# Designing a minibinder against a decapping nuclease

The target was a decapping nuclease from the nasuta subgroup.

Target sequence: MHSGVATNRDHINGTLNLNVRLHRSGTKFPGAFPRLSCPQPIGCYSLNESRQFQDYASNVSYLNLPHRTEFPLDLNAGIERVQRKGEAAHKYKDIHDFCRYICNHQQELSRPSTDQKKGPNLSYDFVTFRGILRQIMCTPYERRKDYRLMATRLNGTIYLAKVETEADRLERESMTKQQLDMCSWGFKFEQYCTTEDPKKLPDTTSPVNEAKEFDCVFHLTLNGLQVLFAAEMDGIKSNAT

Starting binder: MSFERVSDDTLLFSFDEYGDLSPKEQVRVFLESLGFSDDDAAKDFLELLHQIAIRAFEEDGSDADEIEININPS

Folding the sequences together gives this model.
Amino acid sequence: MHSGVATNRDHINGTLNLNVRLHRSGTKFPGAFPRLSCPQPIGCYSLNESRQFQDYASNVSYLNLPHRTEFPLDLNAGIERVQRKGEAAHKYKDIHDFCRYICNHQQELSRPSTDQKKGPNLSYDFVTFRGILRQIMCTPYERRKDYRLMATRLNGTIYLAKVETEADRLERESMTKQQLDMCSWGFKFEQYCTTEDPKKLPDTTSPVNEAKEFDCVFHLTLNGLQVLFAAEMDGIKSNAT
Amino acid sequence: MSFERVSDDTLLFSFDEYGDLSPKEQVRVFLESLGFSDDDAAKDFLELLHQIAIRAFEEDGSDADEIEININPS
């Protein structure tokens, strides 16, 4: 496989530093286009309003777009009552929740094996999140936006989780009220556009809860590599009324 | 807004930049949304994924099953 990226690796104190530079020539790279598949949805899980794991679609919502006469939408409505995730997003909690899904579904996700193994023996090369895949894909085109991952190898599967850098932490801790409000506008838009009961209009008056989550699990093939990833989804569009 | 079909009458959706795309189109748009206009971007992505995950564990003297990886774009 030929590529247009140059990397420089440096191992210091058990940490890999990977310096990435995009290098393009005027010539096209030789070789076949990498074989990629569409992500296949294979399951889901939810986090409730207290971010507790639930192995089903308990927090799914249904698409119900506002009529044109309801625009413009006030994304600041009720913003002082927003229920934010809070500081207590535990380190690695997102990957731990996904691993709980994986453990509950090992039968479907595991390789055939005659060996007794500790932990899951998945038929996947990677376990990660859509946002991490997107960030890796963006890396050659980013300028000075460093990020950190934790890679964990278990039974031939590499689990990738995002780790907050010191710069990330400082940015999060220094957000003004206006910046926090802007982060909440997307959640308010979702409140206008979704309902928990497909026979009812959206409830736009209750406080927005930013802690609940509906996650879907996907199988993706990348040039022979098998990737299991989770992605937060905002809901379902159903043809039934 | 993007959709992912689960059954004949049910779609998953997200209010992200993927819109109303099939899963196959989402893979293509995923590559394209970052300015990838050809095969080279897909190859760059696969090389980085290989460096990040596979080669991270190839260092001499490392028996570790966990490693932190700092990625520093220039």

All structures and effects on binding described here were predicted by computation rather than measured in a laboratory.

## The binder's loops and helix

The first variant changed binder aspartate 65 to phenylalanine. Predicted affinity declined from that of the parent, the best design so far. In the loop before strand 3, Asp65 had formed a salt bridge and a backbone hydrogen bond with target Arg153. Phenylalanine cannot pair with that charge, a plausible cause, although the variant could not be placed reliably on the target.

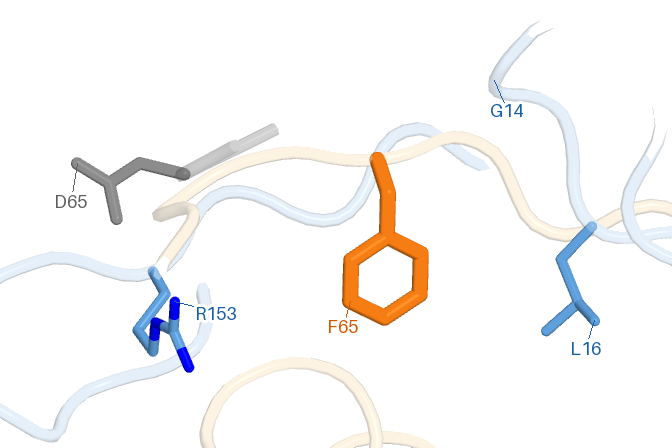
Aspartate 65 to phenylalanine, overlaid on the parent's pose near target Gly14, Leu16 and Arg153, with the old side chain gray, the new one orange and target residues blue. Dashes in these pictures mark polar contacts in a single prediction; only those that persist from model to model count as bonds in the text.

The leucine 34 to serine variant looked like a worse binder than the parent in the prediction. This loop leucine had only grazed target Met137 and Tyr141, and the variant's position was uncertain, so the contacts did not explain the decline.

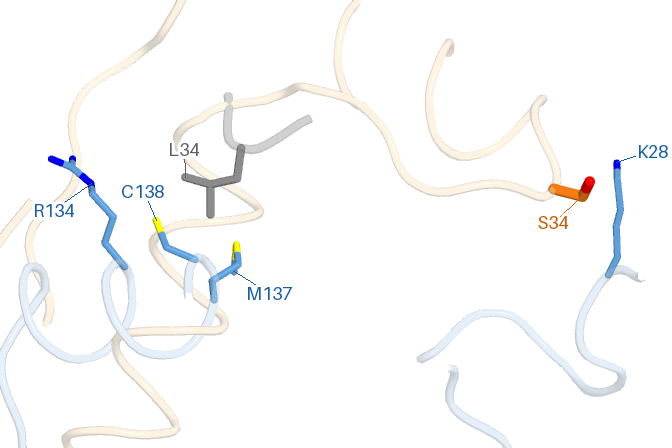
Leucine 34 to serine, overlaid on the parent's pose near target Arg134, Met137 and Cys138.

Alanine 53 to isoleucine was predicted to be strongly affinity-enhancing. On the helix, alanine had rested against target Phe126 and Ile158. Isoleucine kept both and reached target Leu160, suggesting that it filled this hydrophobic patch more fully. Elsewhere, binder Asp39 gained a hydrogen bond to target Tyr141. The edit was carried forward.

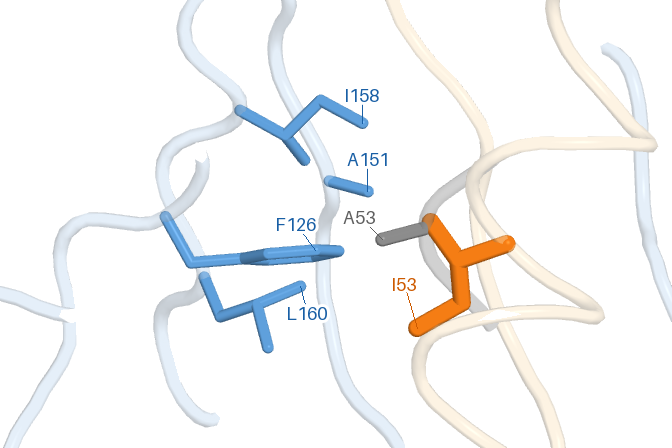
Alanine 53 to isoleucine, with target Phe126, Ala151, Ile158 and Leu160.

## The paired strands and the helix's acidic residues

Taken together, arginine 5 to tyrosine, leucine 11 to glutamine and glutamate 68 to glycine appeared to disfavor modelled binding. Tyr5, on strand 1, reached target Ala57 and Ile236, and Gln11, on strand 2, added a hydrogen bond to target Asn239. On strand 3, Gly68 preserved the backbone pairing but gave up glutamate's packing against target Arg148 and Met150. The binder also shifted, and no single edit could be blamed.

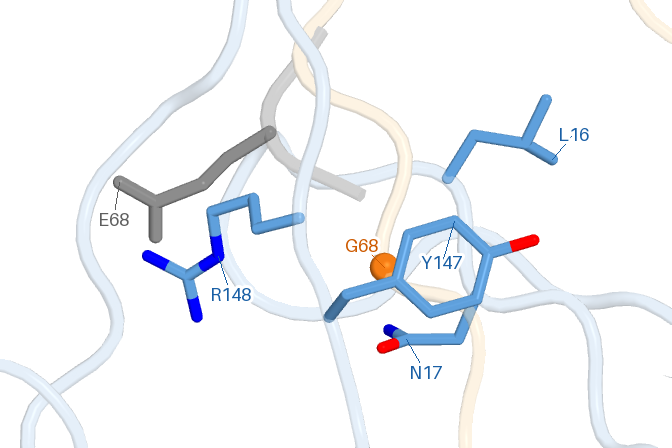
Glutamate 68 to glycine, with the parent overlaid on the new pose near target Leu16, Asn17, Tyr147 and Arg148.

Put simply, aspartate 40 to glutamate was predicted to make this binder stick much less tightly. At the start of the helix, aspartate had just brushed target Arg35, and glutamate lay equally lightly against target Gly31 through Pro34. Further along, binder Leu46 exchanged target Met137 for Phe126 and Leu225. The faint contacts at position 40 itself did not account for so large a drop.

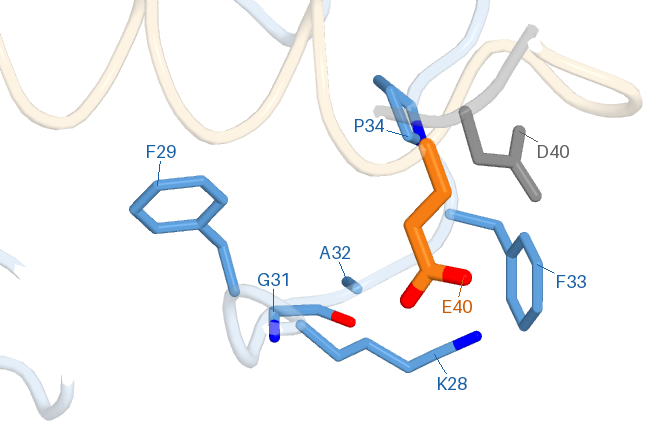
Aspartate 40 to glutamate, with target Gly31, Ala32, Phe33 and Pro34.

The variant with phenylalanine 13 to arginine and phenylalanine 15 to histidine probably bound less strongly, by the prediction. Phe13, on strand 2, had lain against target Leu63, Thr194 and Ile236 while pairing with the backbone of target Asp234 and Gly235. Binder Phe15, just beyond it, had nestled among target Leu63, Phe189, Glu190 and Cys193. In the shifted pose, Arg13 had no lasting partner and His15 met only target Ile236, suggesting that this surface preferred nonpolar rings.

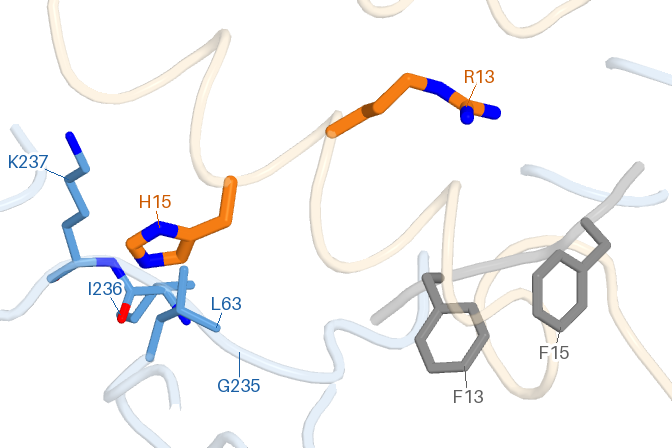
Phenylalanine 13 to arginine and phenylalanine 15 to histidine, with the parent overlaid on the new pose near target Leu63, Gly235, Ile236 and Lys237.

With glutamate 25 to tyrosine and glutamate 47 to isoleucine, computed affinity declined from the parent's. Loop position 25 made no consistent target contact in either form. On the helix, Ile47 stayed against target Leu222 and Asn223 but lacked glutamate's hydrogen bond to Asn223, which may have contributed.

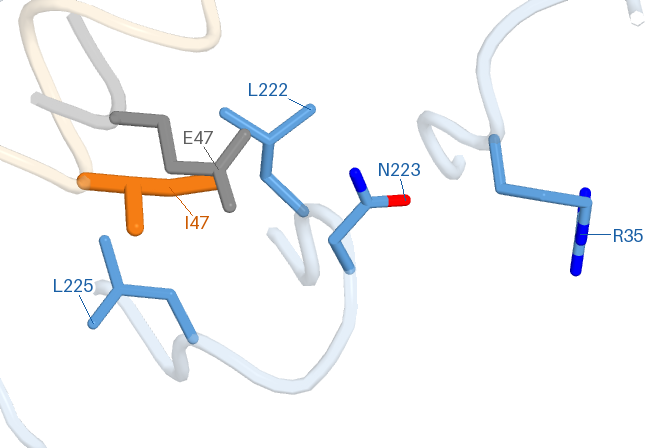
Glutamate 47 to isoleucine, with target Arg35, Leu222, Asn223 and Leu225.

## Strand 3 and the approach to the helix

The variant with phenylalanine 36 to histidine and isoleucine 67 to leucine looked like a better binder than the parent when modelled. Loop residue Phe36 had lacked a stable partner, whereas histidine, whose ring carries polar nitrogens, hydrogen-bonded to the backbone of target Leu36 and Ser37. On strand 3, Leu67 kept the backbone bond to target Ala151 and extended its packing from target Leu16 to Asn17 and Leu18. Either edit could have helped, and both were carried forward.

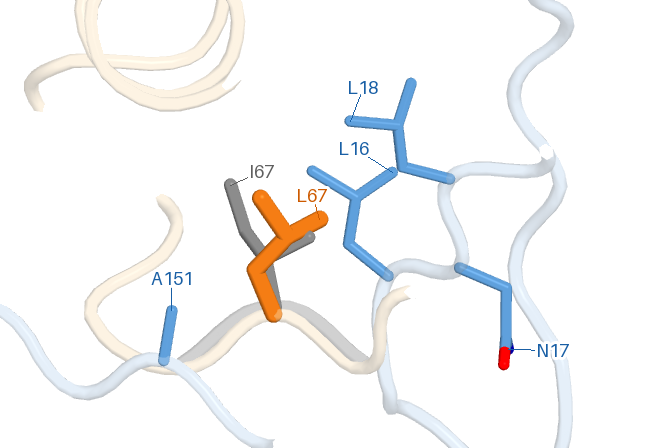
Isoleucine 67 to leucine, with target Leu16, Asn17, Leu18 and Ala151.

Aspartate 40 to glutamate, repeated on this new parent, was predicted to be roughly affinity-neutral. The longer side chain settled against target Phe33, which aspartate had only skimmed, but the edit was not kept. Its earlier large penalty apparently depended on the surrounding design.

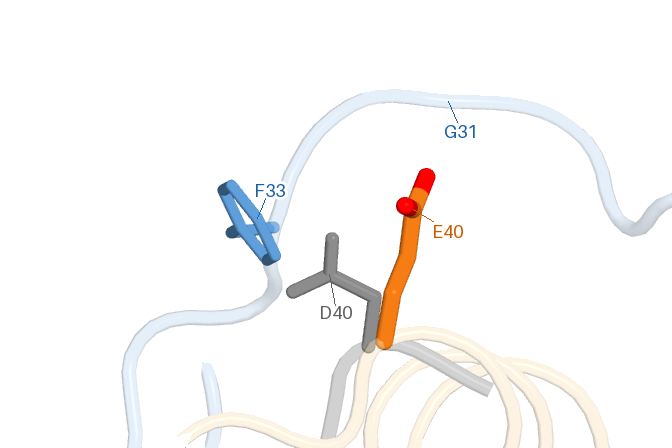
Aspartate 40 to glutamate, with target Gly31 and Phe33.

As a set, tyrosine 18 to phenylalanine, lysine 24 to serine and leucine 67 to phenylalanine appeared to disfavor predicted binding greatly. Loop positions 18 and 24 let go of target Arg134 and Tyr141, respectively. Binder Phe67 retained its backbone bond to target Ala151 but left target Leu16 through Leu18 for Gly14, and the binder moved. The ring may have been too bulky, though the loop losses could have mattered as much.

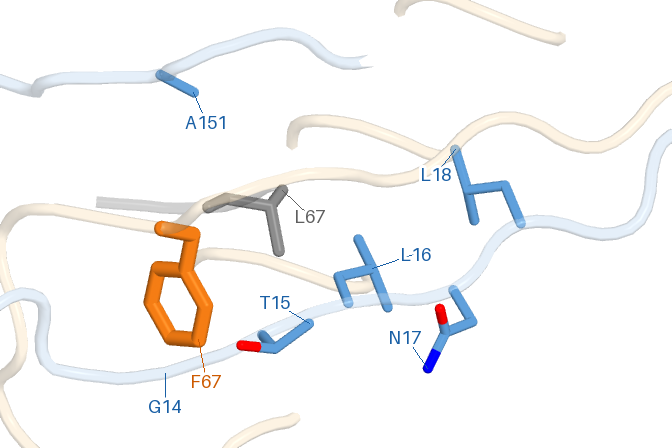
Leucine 67 to phenylalanine, with target Gly14 through Leu18 and Ala151.

## The hydrophobic contacts of the helix and strand 2

Put simply, isoleucine 54 to valine was expected to make the binder stick less tightly. Ile54, on the helix, had touched target Phe126 and Leu225, while valine, one carbon shorter, held neither. Insufficient reach was a likely explanation, although binder His36 also lost its hold on target Leu36.

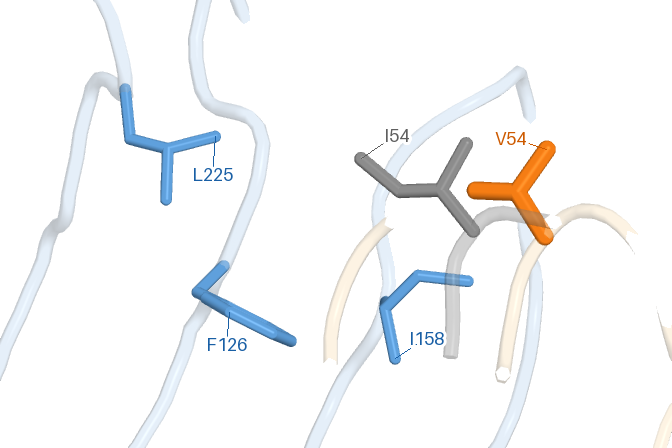
Isoleucine 54 to valine, with target Phe126, Ile158 and Leu225.

The variant with phenylalanine 15 to methionine, phenylalanine 30 to glutamate and alanine 42 to valine probably bound far less strongly, as modelled. Met15 kept target Phe189, Glu190 and Cys193 but lost Leu63 and Thr194. Binder Glu30, in a loop, gave up the ring's contacts with target Arg130, Leu133 and Arg134, despite a charge complementary to the arginines. On the helix, Val42 lost target Met137. Packing thus thinned at every edited site, and the effects could not be separated.

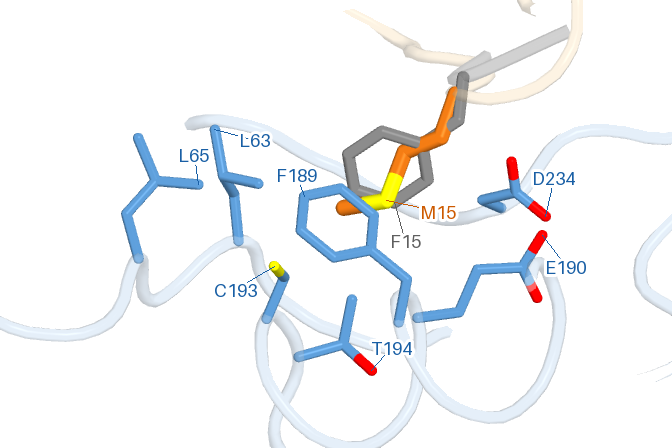
Phenylalanine 15 to methionine, with target Leu63, Phe189, Glu190, Cys193 and Asp234.

With phenylalanine 13 to lysine and alanine 42 to serine, predicted affinity fell far below the parent's. Ser42 still met target Met137, but binder Lys13 lost both the ring's packing and the backbone pairing with target Asp234 and Gly235, and the pose changed. Together with the arginine result, this suggested that a positive charge suited position 13 poorly, although neither edit was tested alone.

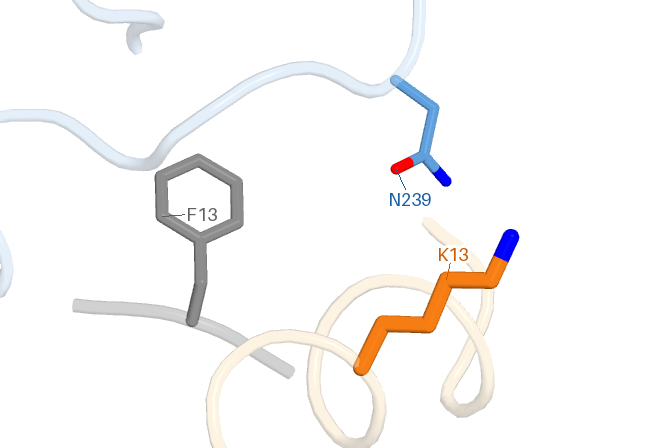
Phenylalanine 13 to lysine, with the parent overlaid on the new pose near target Asn239.

The variant with valine 27 to alanine, aspartate 44 to serine and histidine 50 to glutamine looked like a better binder than the parent in the prediction. Loop residue Ala27 kept target Cys138 but lost Met137 and Tyr141. On the helix, Ser44 added target Pro34 to its contact with Phe29, while binder Gln50 stayed on target Phe126 and traded Leu222 for Leu225. The helix may have seated more comfortably, but the contacts singled out no cause. All three edits were carried forward.

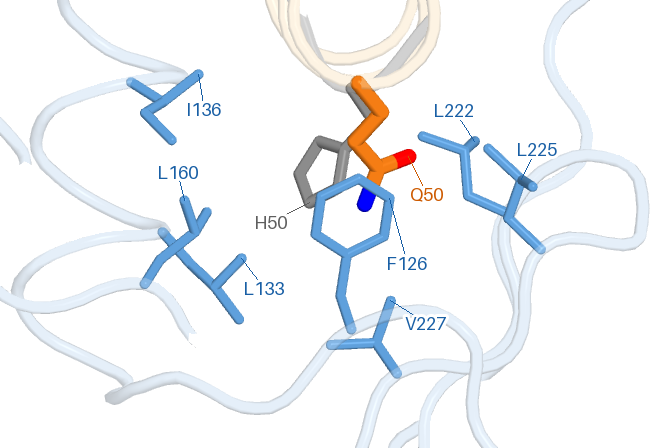
Histidine 50 to glutamine, with target Phe126, Leu222 and Leu225.

The combination of phenylalanine 15 to leucine, lysine 24 to leucine and aspartate 65 to arginine was computed to be strongly affinity-reducing. Leu15 disengaged from the patch around target Phe189, and binder Leu24 lost target Tyr141. Binder Arg65 kept its backbone bond to target Arg153 but replaced the salt bridge with a like charge. Any of these could have mattered, and hydrophobicity alone seemed insufficient at position 15.

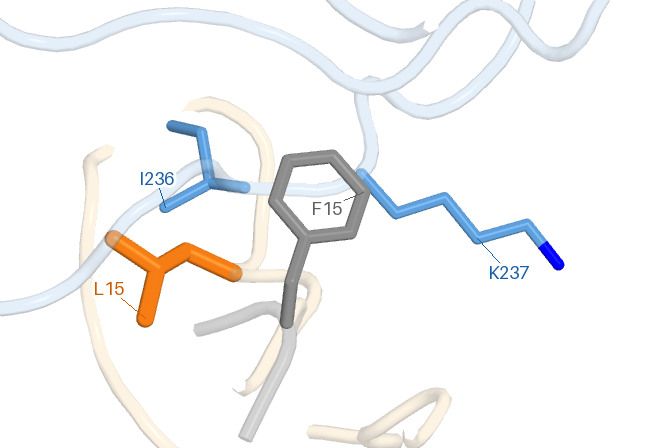
Phenylalanine 15 to leucine, with the parent overlaid on the new pose near target Ile236 and Lys237.

Taken together, leucine 46 to tyrosine, leucine 48 to tyrosine and isoleucine 71 to alanine appeared to disfavor modelled binding sharply. On the helix, Tyr46 left target Leu133, Ile136 and Met137 for Pro34, Asn223 and Leu225. Binder Tyr48 left target Val5 and Phe29 for a surface including Leu22 and Pro140. On strand 3, Ala71 kept its backbone pairing but lost target Leu149. The pose shifted, so the tyrosines' new contacts may have reflected displacement more than a closer fit.

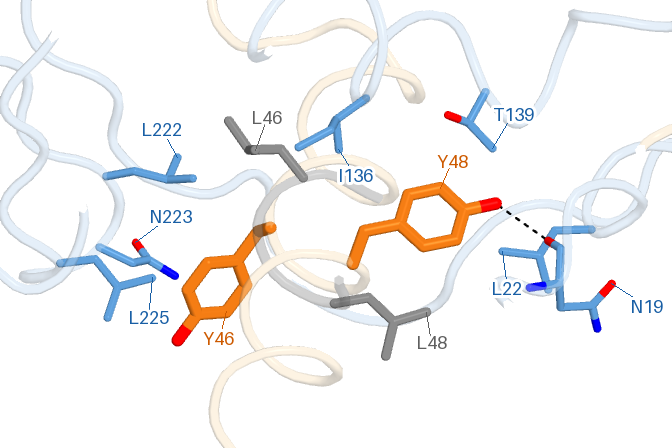
Leucine 46 to tyrosine and leucine 48 to tyrosine, with target Asn19, Leu22, Ile136, Leu222 and Leu225.

## The whole interface

The best design combined alanine 53 to isoleucine, phenylalanine 36 to histidine, isoleucine 67 to leucine, valine 27 to alanine, aspartate 44 to serine and histidine 50 to glutamine. It was predicted to bind far better than the starting binder, with a confidently modelled interface.

Final binder: MSFERVSDDTLLFSFDEYGDLSPKEQARVFLESLGHSDDDAAKSFLELLQQIIIRAFEEDGSDADELEININPS

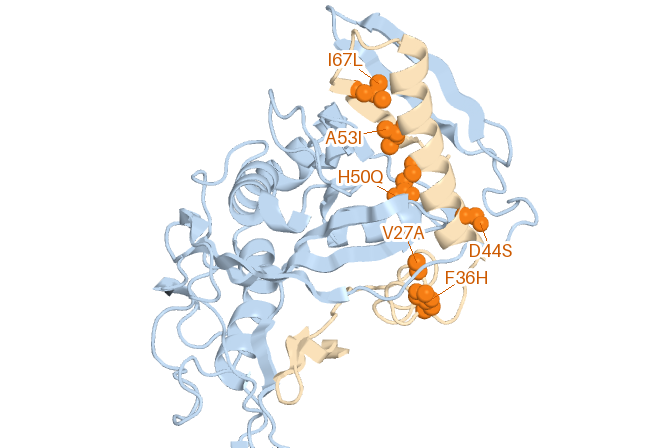
The final complex, with the target pale blue, the binder pale orange and side chains that differ from the start as orange spheres.

The predictions favored a helix with closely fitted aliphatic side chains. The clearest evidence was for isoleucine at binder positions 53 and 54, against target Phe126, where smaller residues fared worse. Grouped edits also supported leucine at binder positions 46 and 48, and phenylalanine at 13, 15 and 30, the first two beside target Leu63 and the last against target Leu133.

The favored designs paired strands 2 and 3 with the target's backbone while retaining side-chain packing from binder Leu67, Glu68 and Ile71. They placed polar residues where partners were available: binder Asp65 with target Arg153, binder Glu47 with target Asn223, and binder His36 with the backbone of target Leu36 and Ser37.

The predictions disfavored serine at binder position 34 and loss of the acid at 65. With less certainty, because those edits came in groups, they also disfavored positive charge at 13, replacing phenylalanine at 15 or 30, aromatic bulk at 46, 48 or 67, and trimming the side chains at 68 or 71.